# Editing a nanobody interface against a FeoA family protein

The site on this FeoA family protein from Hydrogenophaga poses a mixed chemical problem. Nonpolar side chains lie among charged residues and exposed backbone groups, so a binder has to cover greasy surface without leaving polar atoms buried and unpaired. The binder here is a 121-residue nanobody (VHH). All structures and binding outcomes are computed, and none is measured.

Target sequence: MSTASSPTCAGACPDARDTTPRTLDAWPLRTSAVLQGFAPVHDSEIRRTLHRLAELGFLPGEAVEIVARAGGRGGPIAVRVGGATFALRAHEAALLRVRELA

Starting binder: QVQLVESGGGLVQAGGSLRLSCTASGYTFGIFGTAWYRQAPGKERELVAAINNVGETEYADSVKGRFTISRDNTKNTVSLQMDSLKPEDTAVYYCNALRLDRATREIYDFWGQGTQVTVSS

Modelled complex:
Amino acid sequence: MSTASSPTCAGACPDARDTTPRTLDAWPLRTSAVLQGFAPVHDSEIRRTLHRLAELGFLPGEAVEIVARAGGRGGPIAVRVGGATFALRAHEAALLRVRELA
Amino acid sequence: QVQLVESGGGLVQAGGSLRLSCTASGYTFGIFGTAWYRQAPGKERELVAAINNVGETEYADSVKGRFTISRDNTKNTVSLQMDSLKPEDTAVYYCNALRLDRATREIYDFWGQGTQVTVSS
Repeated sequence: MSTASSPTCAGACPDARDTTPRTLDAWPLRTSAVLQGFAPVHDSEIRRTLHRLAELGFLPGEAVEIVARAGGRGGPIAVRVGGATFALRAHEAALLRVRELA
Repeated sequence: QVQLVESGGGLVQAGGSLRLSCTASGYTFGIFGTAWYRQAPGKERELVAAINNVGETEYADSVKGRFTISRDNTKNTVSLQMDSLKPEDTAVYYCNALRLDRATREIYDFWGQGTQVTVSS
């Protein structure tokens, strides 16, 4: 549905769609995403976790997908990246910022 | 060769403002983001503000509402706007960036040389 009828919304258009970066832990199951980046690095625990995620192949530009969730809120998440699947804790997945696969 | 260069420090009266800039060469901001740290004499280096590649920010509680970190990718620069400065903000301010080596998957820290900020009563 693309209609370009009115040209001007003077720079401050509230879009109904939220453009806030989304996190992997909140991404829909079986929906591909692209890793866009990481949470702001503001303490040593986040830094250490990001080192581990990078070692596993969670790098900006990689396609990722949640293939399973276990348990309720905060349960582990099975995530596919680079042909491999890893179990991440929800708070670890939340450090990963993602966007739709184009 | 990654180099980070800070500028904008100086002497200012309490209640004043300064804007720090960090410009990178040999590195493009935007993969892991950038942070400003500070170190006052006799104290440990502490986080001031961090920004990631999608524009999300974090601030130390002591500066929240007074400092603003921002990024300009066209100039490969990260800035720290410091308003309502207090004498306790006196410190050397350092720019920090993380670089990912995709071949080794290692993450390396890079630090600037620092710029002095002095806030007088």

Numbering runs sequentially along each chain and follows no antibody scheme. Each candidate is made from, and compared with, the reference, meaning the best design so far. The starting binder is the first reference.

## 1. Arg102 to Met

Arg102 to Met, in CDR3: predicted binding deteriorates sharply versus the reference. The binder's arginine donates a hydrogen bond to the backbone of target Pro60, and the candidate yields no reliable bound model. Methionine is similarly long and flexible but uncharged and nonpolar, which suggests that reach alone is insufficient here.

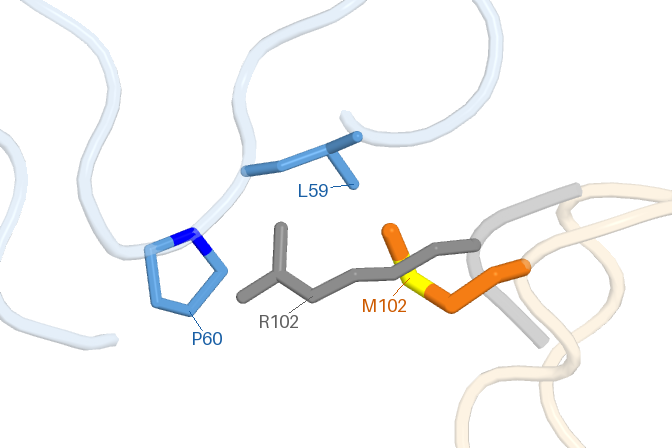
Arg102 to Met beside target Leu59 and Pro60, with the old side chain in gray, the new one in orange and target residues in blue. Here and below, any dashes link polar atoms that lie close in one sampled model; only those that persist from model to model count as bonds in the text.

## 2. Glu56 to Trp, Glu58 to Leu and Leu98 to Gln

Glu56 to Trp and Glu58 to Leu in CDR2, with Leu98 to Gln in CDR3, are predicted to reduce affinity greatly. In the reference, Glu56 forms a salt bridge with target Arg97 and rests against Pro21 and Pro40. Glu58 meets target Pro40 and His42, and Leu98 meets Val41. The edits remove two negative charges and make a nonpolar contact polar, but the candidate's placement is too uncertain to show which change matters.

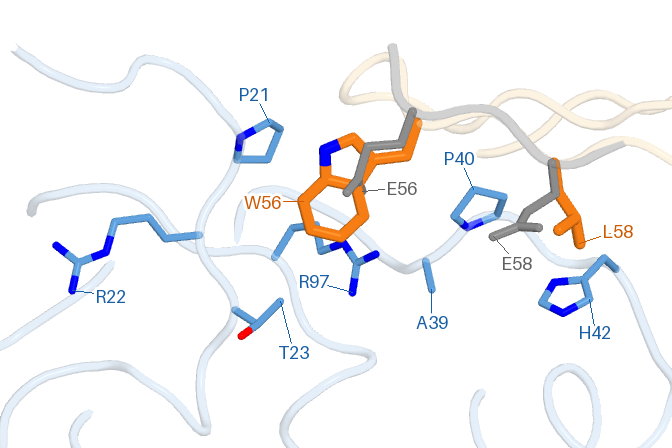
Glu56 to Trp and Glu58 to Leu, overlaid on the reference pose near target Pro21, Pro40, His42 and Arg97.

## 3. Thr57 to Ser

The computed verdict on Thr57 to Ser, in CDR2, is inconsequential for binding. Either residue only grazes target Pro40, so threonine's extra methyl group probably contributes little. Binder Leu98 gains a contact with target Arg47, without evident benefit. Thr57 stays.

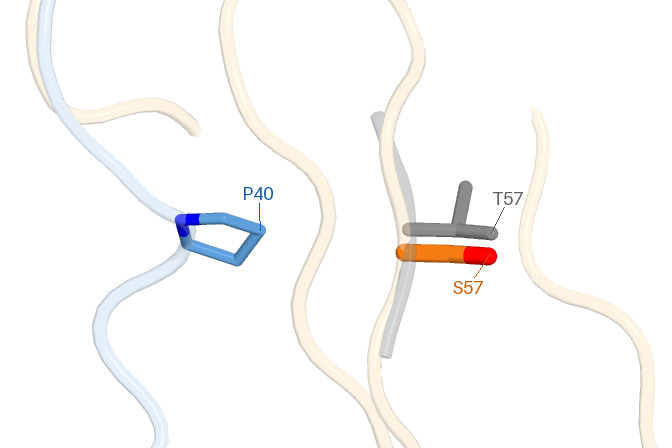
Thr57 to Ser beside target Pro40.

## 4. Glu56 to Gln

Glu56 to Gln, in CDR2: modelled binding falls far below that of the reference. No dependable pose emerges. Glutamine nearly matches glutamate in size and shape but cannot form the salt bridge with target Arg97. The negative charge therefore appears to matter more than simply filling the space by target Pro21 and Pro40.

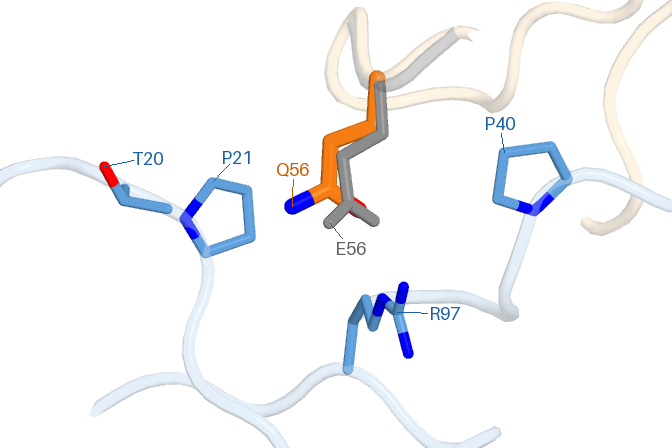
Glu56 to Gln, overlaid on the reference pose near target Pro21, Pro40 and Arg97.

## 5. Phe32 to Ile, Leu100 to Ile and Arg105 to Asn

Phe32 to Ile in CDR1, with Leu100 to Ile and Arg105 to Asn in CDR3, is predicted to enhance affinity. The smaller Ile32 keeps the contact with target Phe38 and gives up Leu50. Ile100, branched closer to its backbone than leucine, retains target Leu59 and adds Phe38. Asn105 loses arginine's hydrogen bond to the backbone of target Glu55 and only skims that region.

A better fit around target Phe38 is plausible, although no single edit can be credited. All three are carried forward in the new reference.

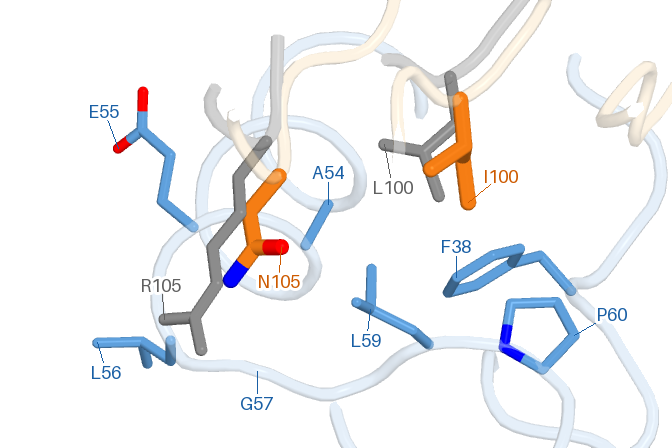
Arg105 to Asn and Leu100 to Ile near target Phe38, Ala54, Glu55 and Leu59.

## 6. Gly33 to His

Gly33 to His, in CDR1, is judged neutral for predicted binding. Glycine has no persistent contact, whereas histidine lies against target Pro40 and Val41 and hydrogen bonds to the Val41 backbone. Binder Leu98 loses its own contact with Val41, so the gain and loss may cancel. Gly33 is retained.

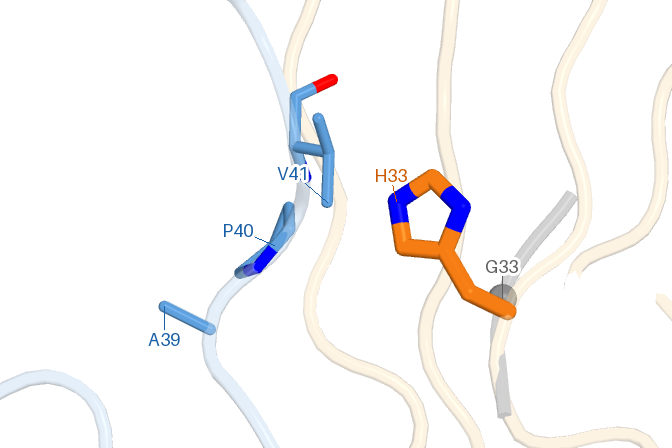
Gly33 to His beside target Ala39, Pro40 and Val41.

## 7. Val54 to Gly, Ile100 to Phe and Ile107 to His

Val54 to Gly in CDR2, with Ile100 to Phe and Ile107 to His in CDR3: predicted binding deteriorates severely. In the reference, Val54 covers target Pro21 and Gln36, Ile100 touches Phe38 and Leu59, and Ile107 lies along Leu50, His51 and Ala54 of the target helix. The candidate has no convincing bound arrangement. Removing a side chain, adding bulk and adding polarity could each disturb these contacts, and their effects cannot be separated.

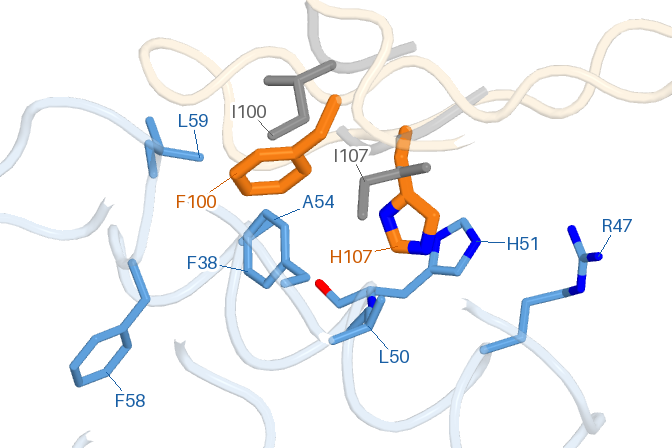
Ile107 to His and Ile100 to Phe, overlaid on the reference pose near target Phe38, Leu50, His51, Ala54 and Leu59.

## 8. Arg102 to Asn

In the modelled complex, Arg102 to Asn in CDR3 is an affinity-neutral change. In the current reference, arginine touches target Leu59, hydrogen bonds to the Pro60 backbone and forms a salt bridge with Glu62. Asparagine keeps only Leu59, while binder Ile100 gains target Ala54.

The hydrogen bond and salt bridge thus seem dispensable in this background. Given the methionine result, polarity may matter more than either particular bond. Arg102 stays.

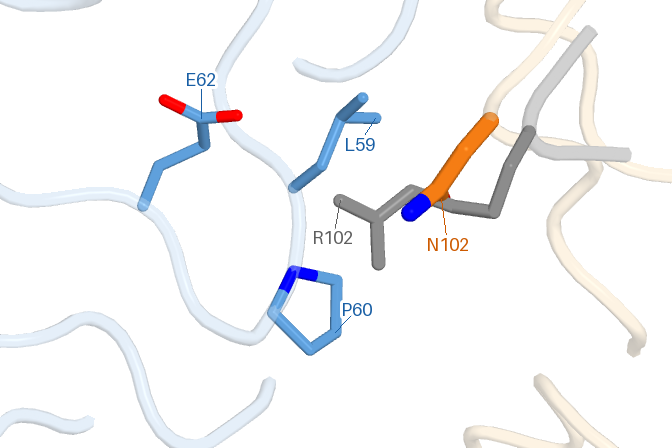
Arg102 to Asn near target Leu59, Pro60 and Glu62.

## 9. Ile107 to Phe

The computed verdict on Ile107 to Phe, in CDR3, is detrimental to binding. Phenylalanine keeps target Leu50 but loses His51 and Ala54, and binder framework residue Tyr37 loses its hydrogen bond to target Arg47. A flat, rigid ring probably follows the helix surface less well than a compact branched chain.

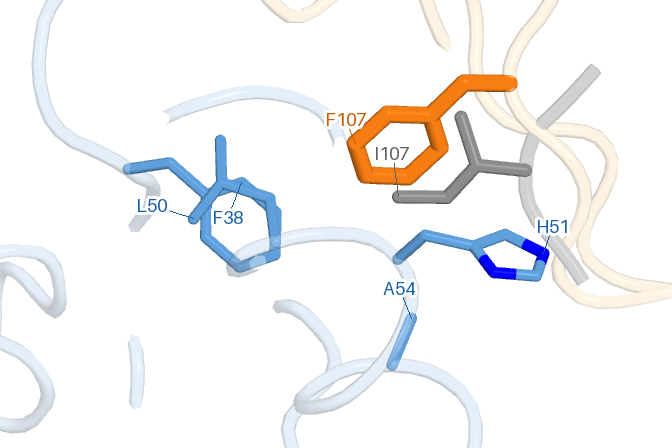
Ile107 to Phe near target Phe38, Leu50, His51 and Ala54.

## 10. Asn52 to Leu

Asn52 to Leu, in CDR2: predicted binding drops steeply versus the reference. Asparagine hydrogen bonds to the backbone of target Phe38 and sits against Pro40, whereas the candidate cannot be placed with confidence. Leucine is of similar size but has no polar side-chain atoms, and would likely leave that backbone group covered and unpaired.

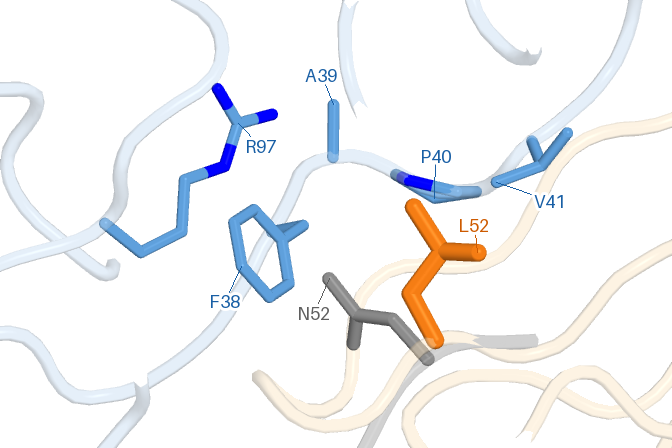
Asn52 to Leu, overlaid on the reference pose near target Phe38, Pro40 and Val41.

## 11. Asn105 to Trp

Asn105 to Trp, in CDR3, is predicted to be strongly affinity-reducing. Asparagine only brushes target Ala54, Glu55, Gly57 and Leu59, where the helix gives way to a loop, and tryptophan yields no trustworthy pose. Light contact need not mean spare room: this edge accommodates both asparagine and the original flexible arginine, but perhaps not a broad, rigid ring.

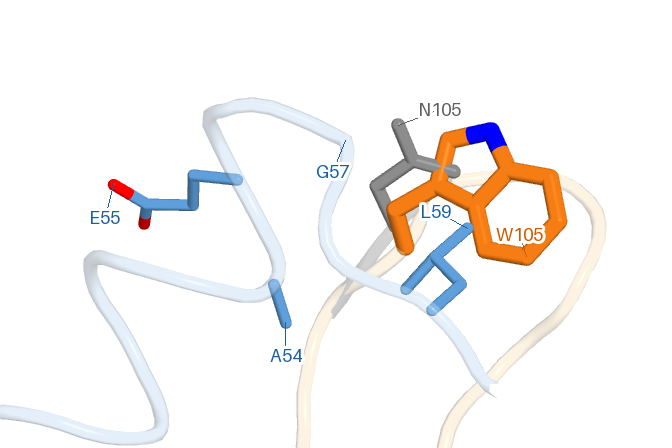
Asn105 to Trp, overlaid on the reference pose near target Ala54, Glu55, Gly57 and Leu59.

## 12. Leu98 to His

Leu98 to His, in CDR3, proves highly detrimental to computed binding. Histidine still meets target Val41, but other contacts rearrange. Binder Ile107 gains a backbone hydrogen bond with target Arg47 and binder Asp109 presses against that arginine, while Tyr37 loses its hydrogen bond to it. Binder Glu106 also comes close to the like-charged target Glu55. That repulsion, the lost bond and a polar ring beside valine may together outweigh the new contacts.

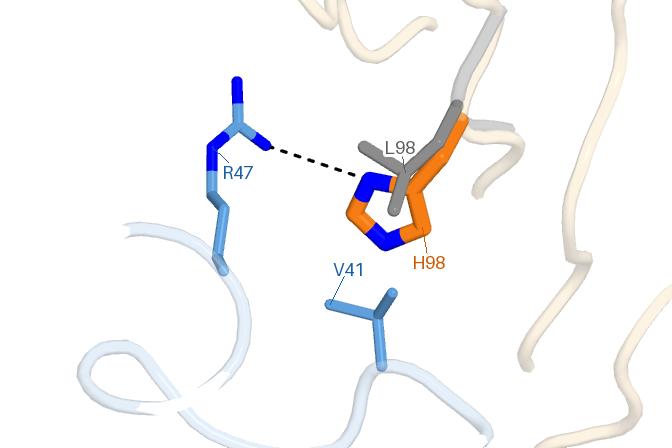
Leu98 to His near target Val41 and Arg47.

## 13. Arg102 to Leu

Arg102 to Leu, in CDR3: modelled binding is much poorer than for the reference. Leucine loses the bonds to target Pro60 and Glu62 and scarcely reaches Leu59. Asparagine loses the same bonds at no predicted cost, so their absence alone is not the explanation. The arginine, asparagine, methionine and leucine results together suggest that this position needs a polar side chain.

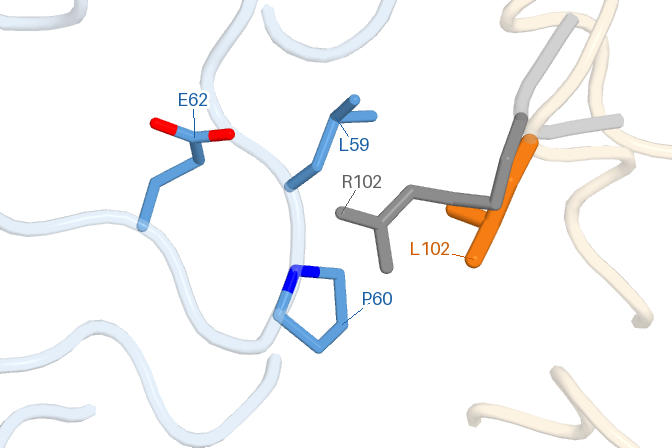
Arg102 to Leu near target Leu59, Pro60 and Glu62.

## 14. Glu58 to Tyr

Glu58 to Tyr, in CDR2, is predicted to be an affinity-enhancing change. Glutamate touches target Pro40 and His42, while tyrosine touches only His42. An aromatic ring may suit the histidine ring better and cost less to withdraw from water than a carboxylate, though the contacts alone do not explain the gain. Tyr58 is carried forward in the new reference.

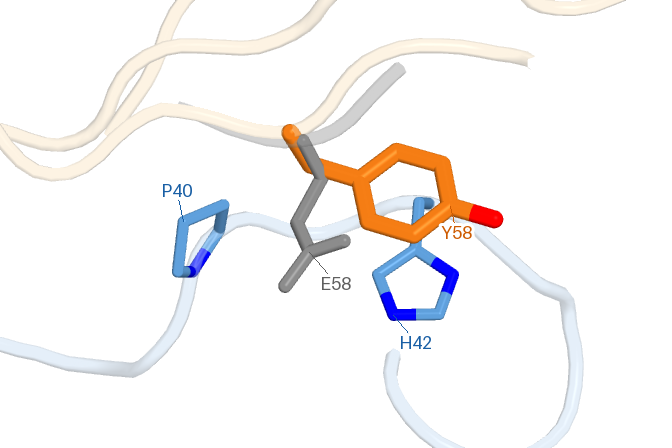
Glu58 to Tyr beside target Pro40 and His42.

## 15. Asn105 to Arg

The computed verdict on Asn105 to Arg, in CDR3, is beneficial for binding. In place of asparagine's glancing contacts, arginine lies against target Glu55 and Gly57 and restores the hydrogen bond to the Glu55 backbone. Binder Ile100 also gains target Ala54 and Pro60. A long, positive side chain plausibly suits the free carbonyl groups at the end of a helix.

This edit returns the starting residue, which suggests that candidate 5 owes its predicted gain to one or both isoleucines. The candidate becomes the reference.

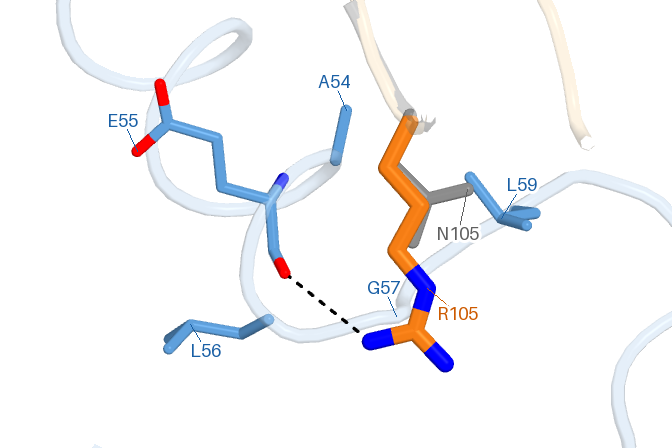
Asn105 to Arg near target Ala54, Glu55, Gly57 and Leu59.

## 16. Glu56 to Arg

Glu56 to Arg, in CDR2: predicted binding deteriorates greatly versus the reference. The binder adopts a different pose, in which Arg56 forms a salt bridge with target Glu62 and the contacts with Pro21, Pro40 and Arg97 are gone. Repulsion from Arg97 probably disfavors the original arrangement. As with glutamine, the result points to a need for negative charge here.

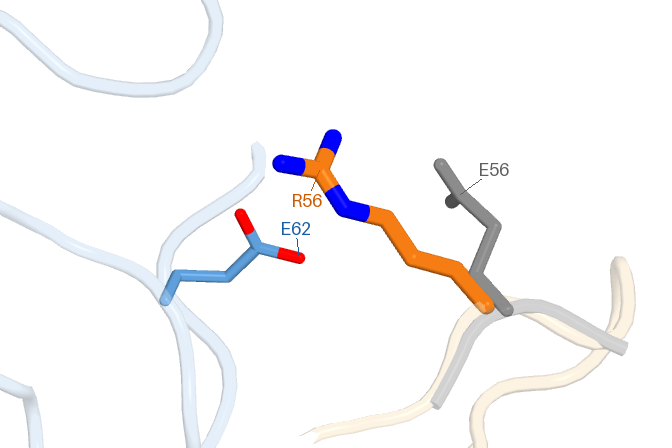
Glu56 to Arg near target Glu62, with the reference binder overlaid on the candidate's pose.

## 17. Asn96 to Gln

Asn96 to Gln, at the base of CDR3, is predicted to lower affinity substantially. Asparagine is only marginally in contact with target Arg47, and glutamine has no stable target contact. The pose shifts, and binder Tyr37 loses its hydrogen bond to Arg47. The direct contacts do not account for so large an effect; the extra methylene may disturb how the loop is supported.

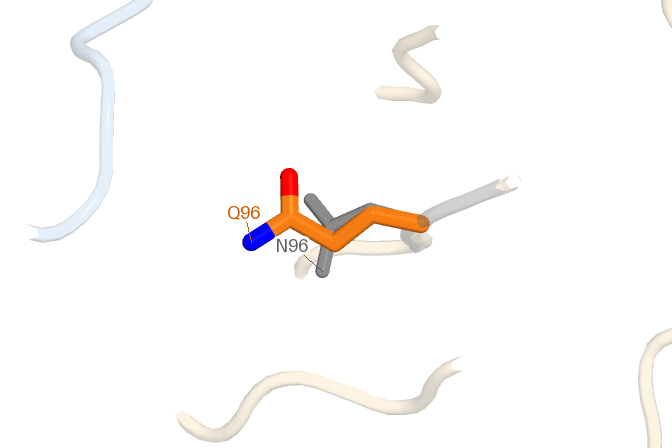
Asn96 to Gln, with the reference binder overlaid on the candidate's pose and no target residue near enough to be drawn.

## The best design and what the target favors

Candidate 15 is the best overall, with a confidently modelled interface and predicted binding far better than at the start. Its net edits are Phe32 to Ile, Glu58 to Tyr and Leu100 to Ile.

Final binder: QVQLVESGGGLVQAGGSLRLSCTASGYTFGIIGTAWYRQAPGKERELVAAINNVGETYYADSVKGRFTISRDNTKNTVSLQMDSLKPEDTAVYYCNALRIDRATREIYDFWGQGTQVTVSS

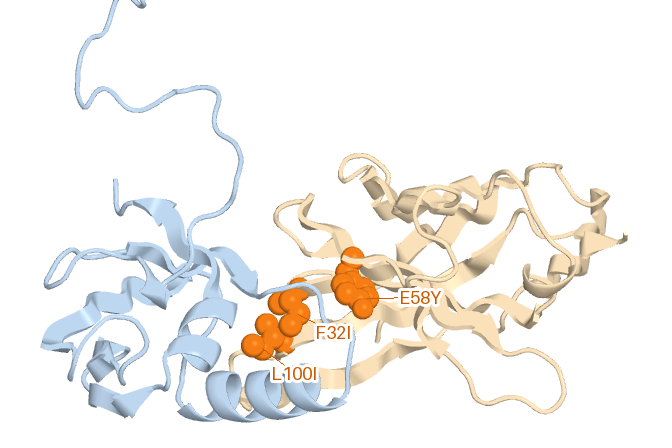
The final complex, with the target in pale blue, the binder in pale orange and side chains that differ from the start as orange spheres.

The predictions favor precisely placed polar groups in CDR2: binder Glu56 opposite target Arg97, and Asn52 against the Phe38 backbone. Binder Tyr58 is preferred to glutamate beside target His42. Binder Asn53 bonds to the backbone of target Gln36 and Val54 covers Pro21, though neither is tested alone.

Across the nonpolar surface, the predictions favor branched aliphatic side chains: binder Leu98 at target Val41, Ile107 along the helix, and Ile32 and Ile100, introduced together, around Phe38. Nearby, binder position 105 does best with arginine at the helix end, and position 102 accepts polar arginine or asparagine. Target Arg47 is held by binder Tyr37 and a salt bridge from Asp109, and the Tyr37 bond is lost in several candidates with weaker predicted binding.

The predictions argue against neutralizing or reversing the charge at binder position 56, placing nonpolar residues at 52 or 102, lengthening Asn96, or introducing the rings tried at 98, 105 and 107. They favor matching each side chain's shape and polarity to the site over simply adding contacts.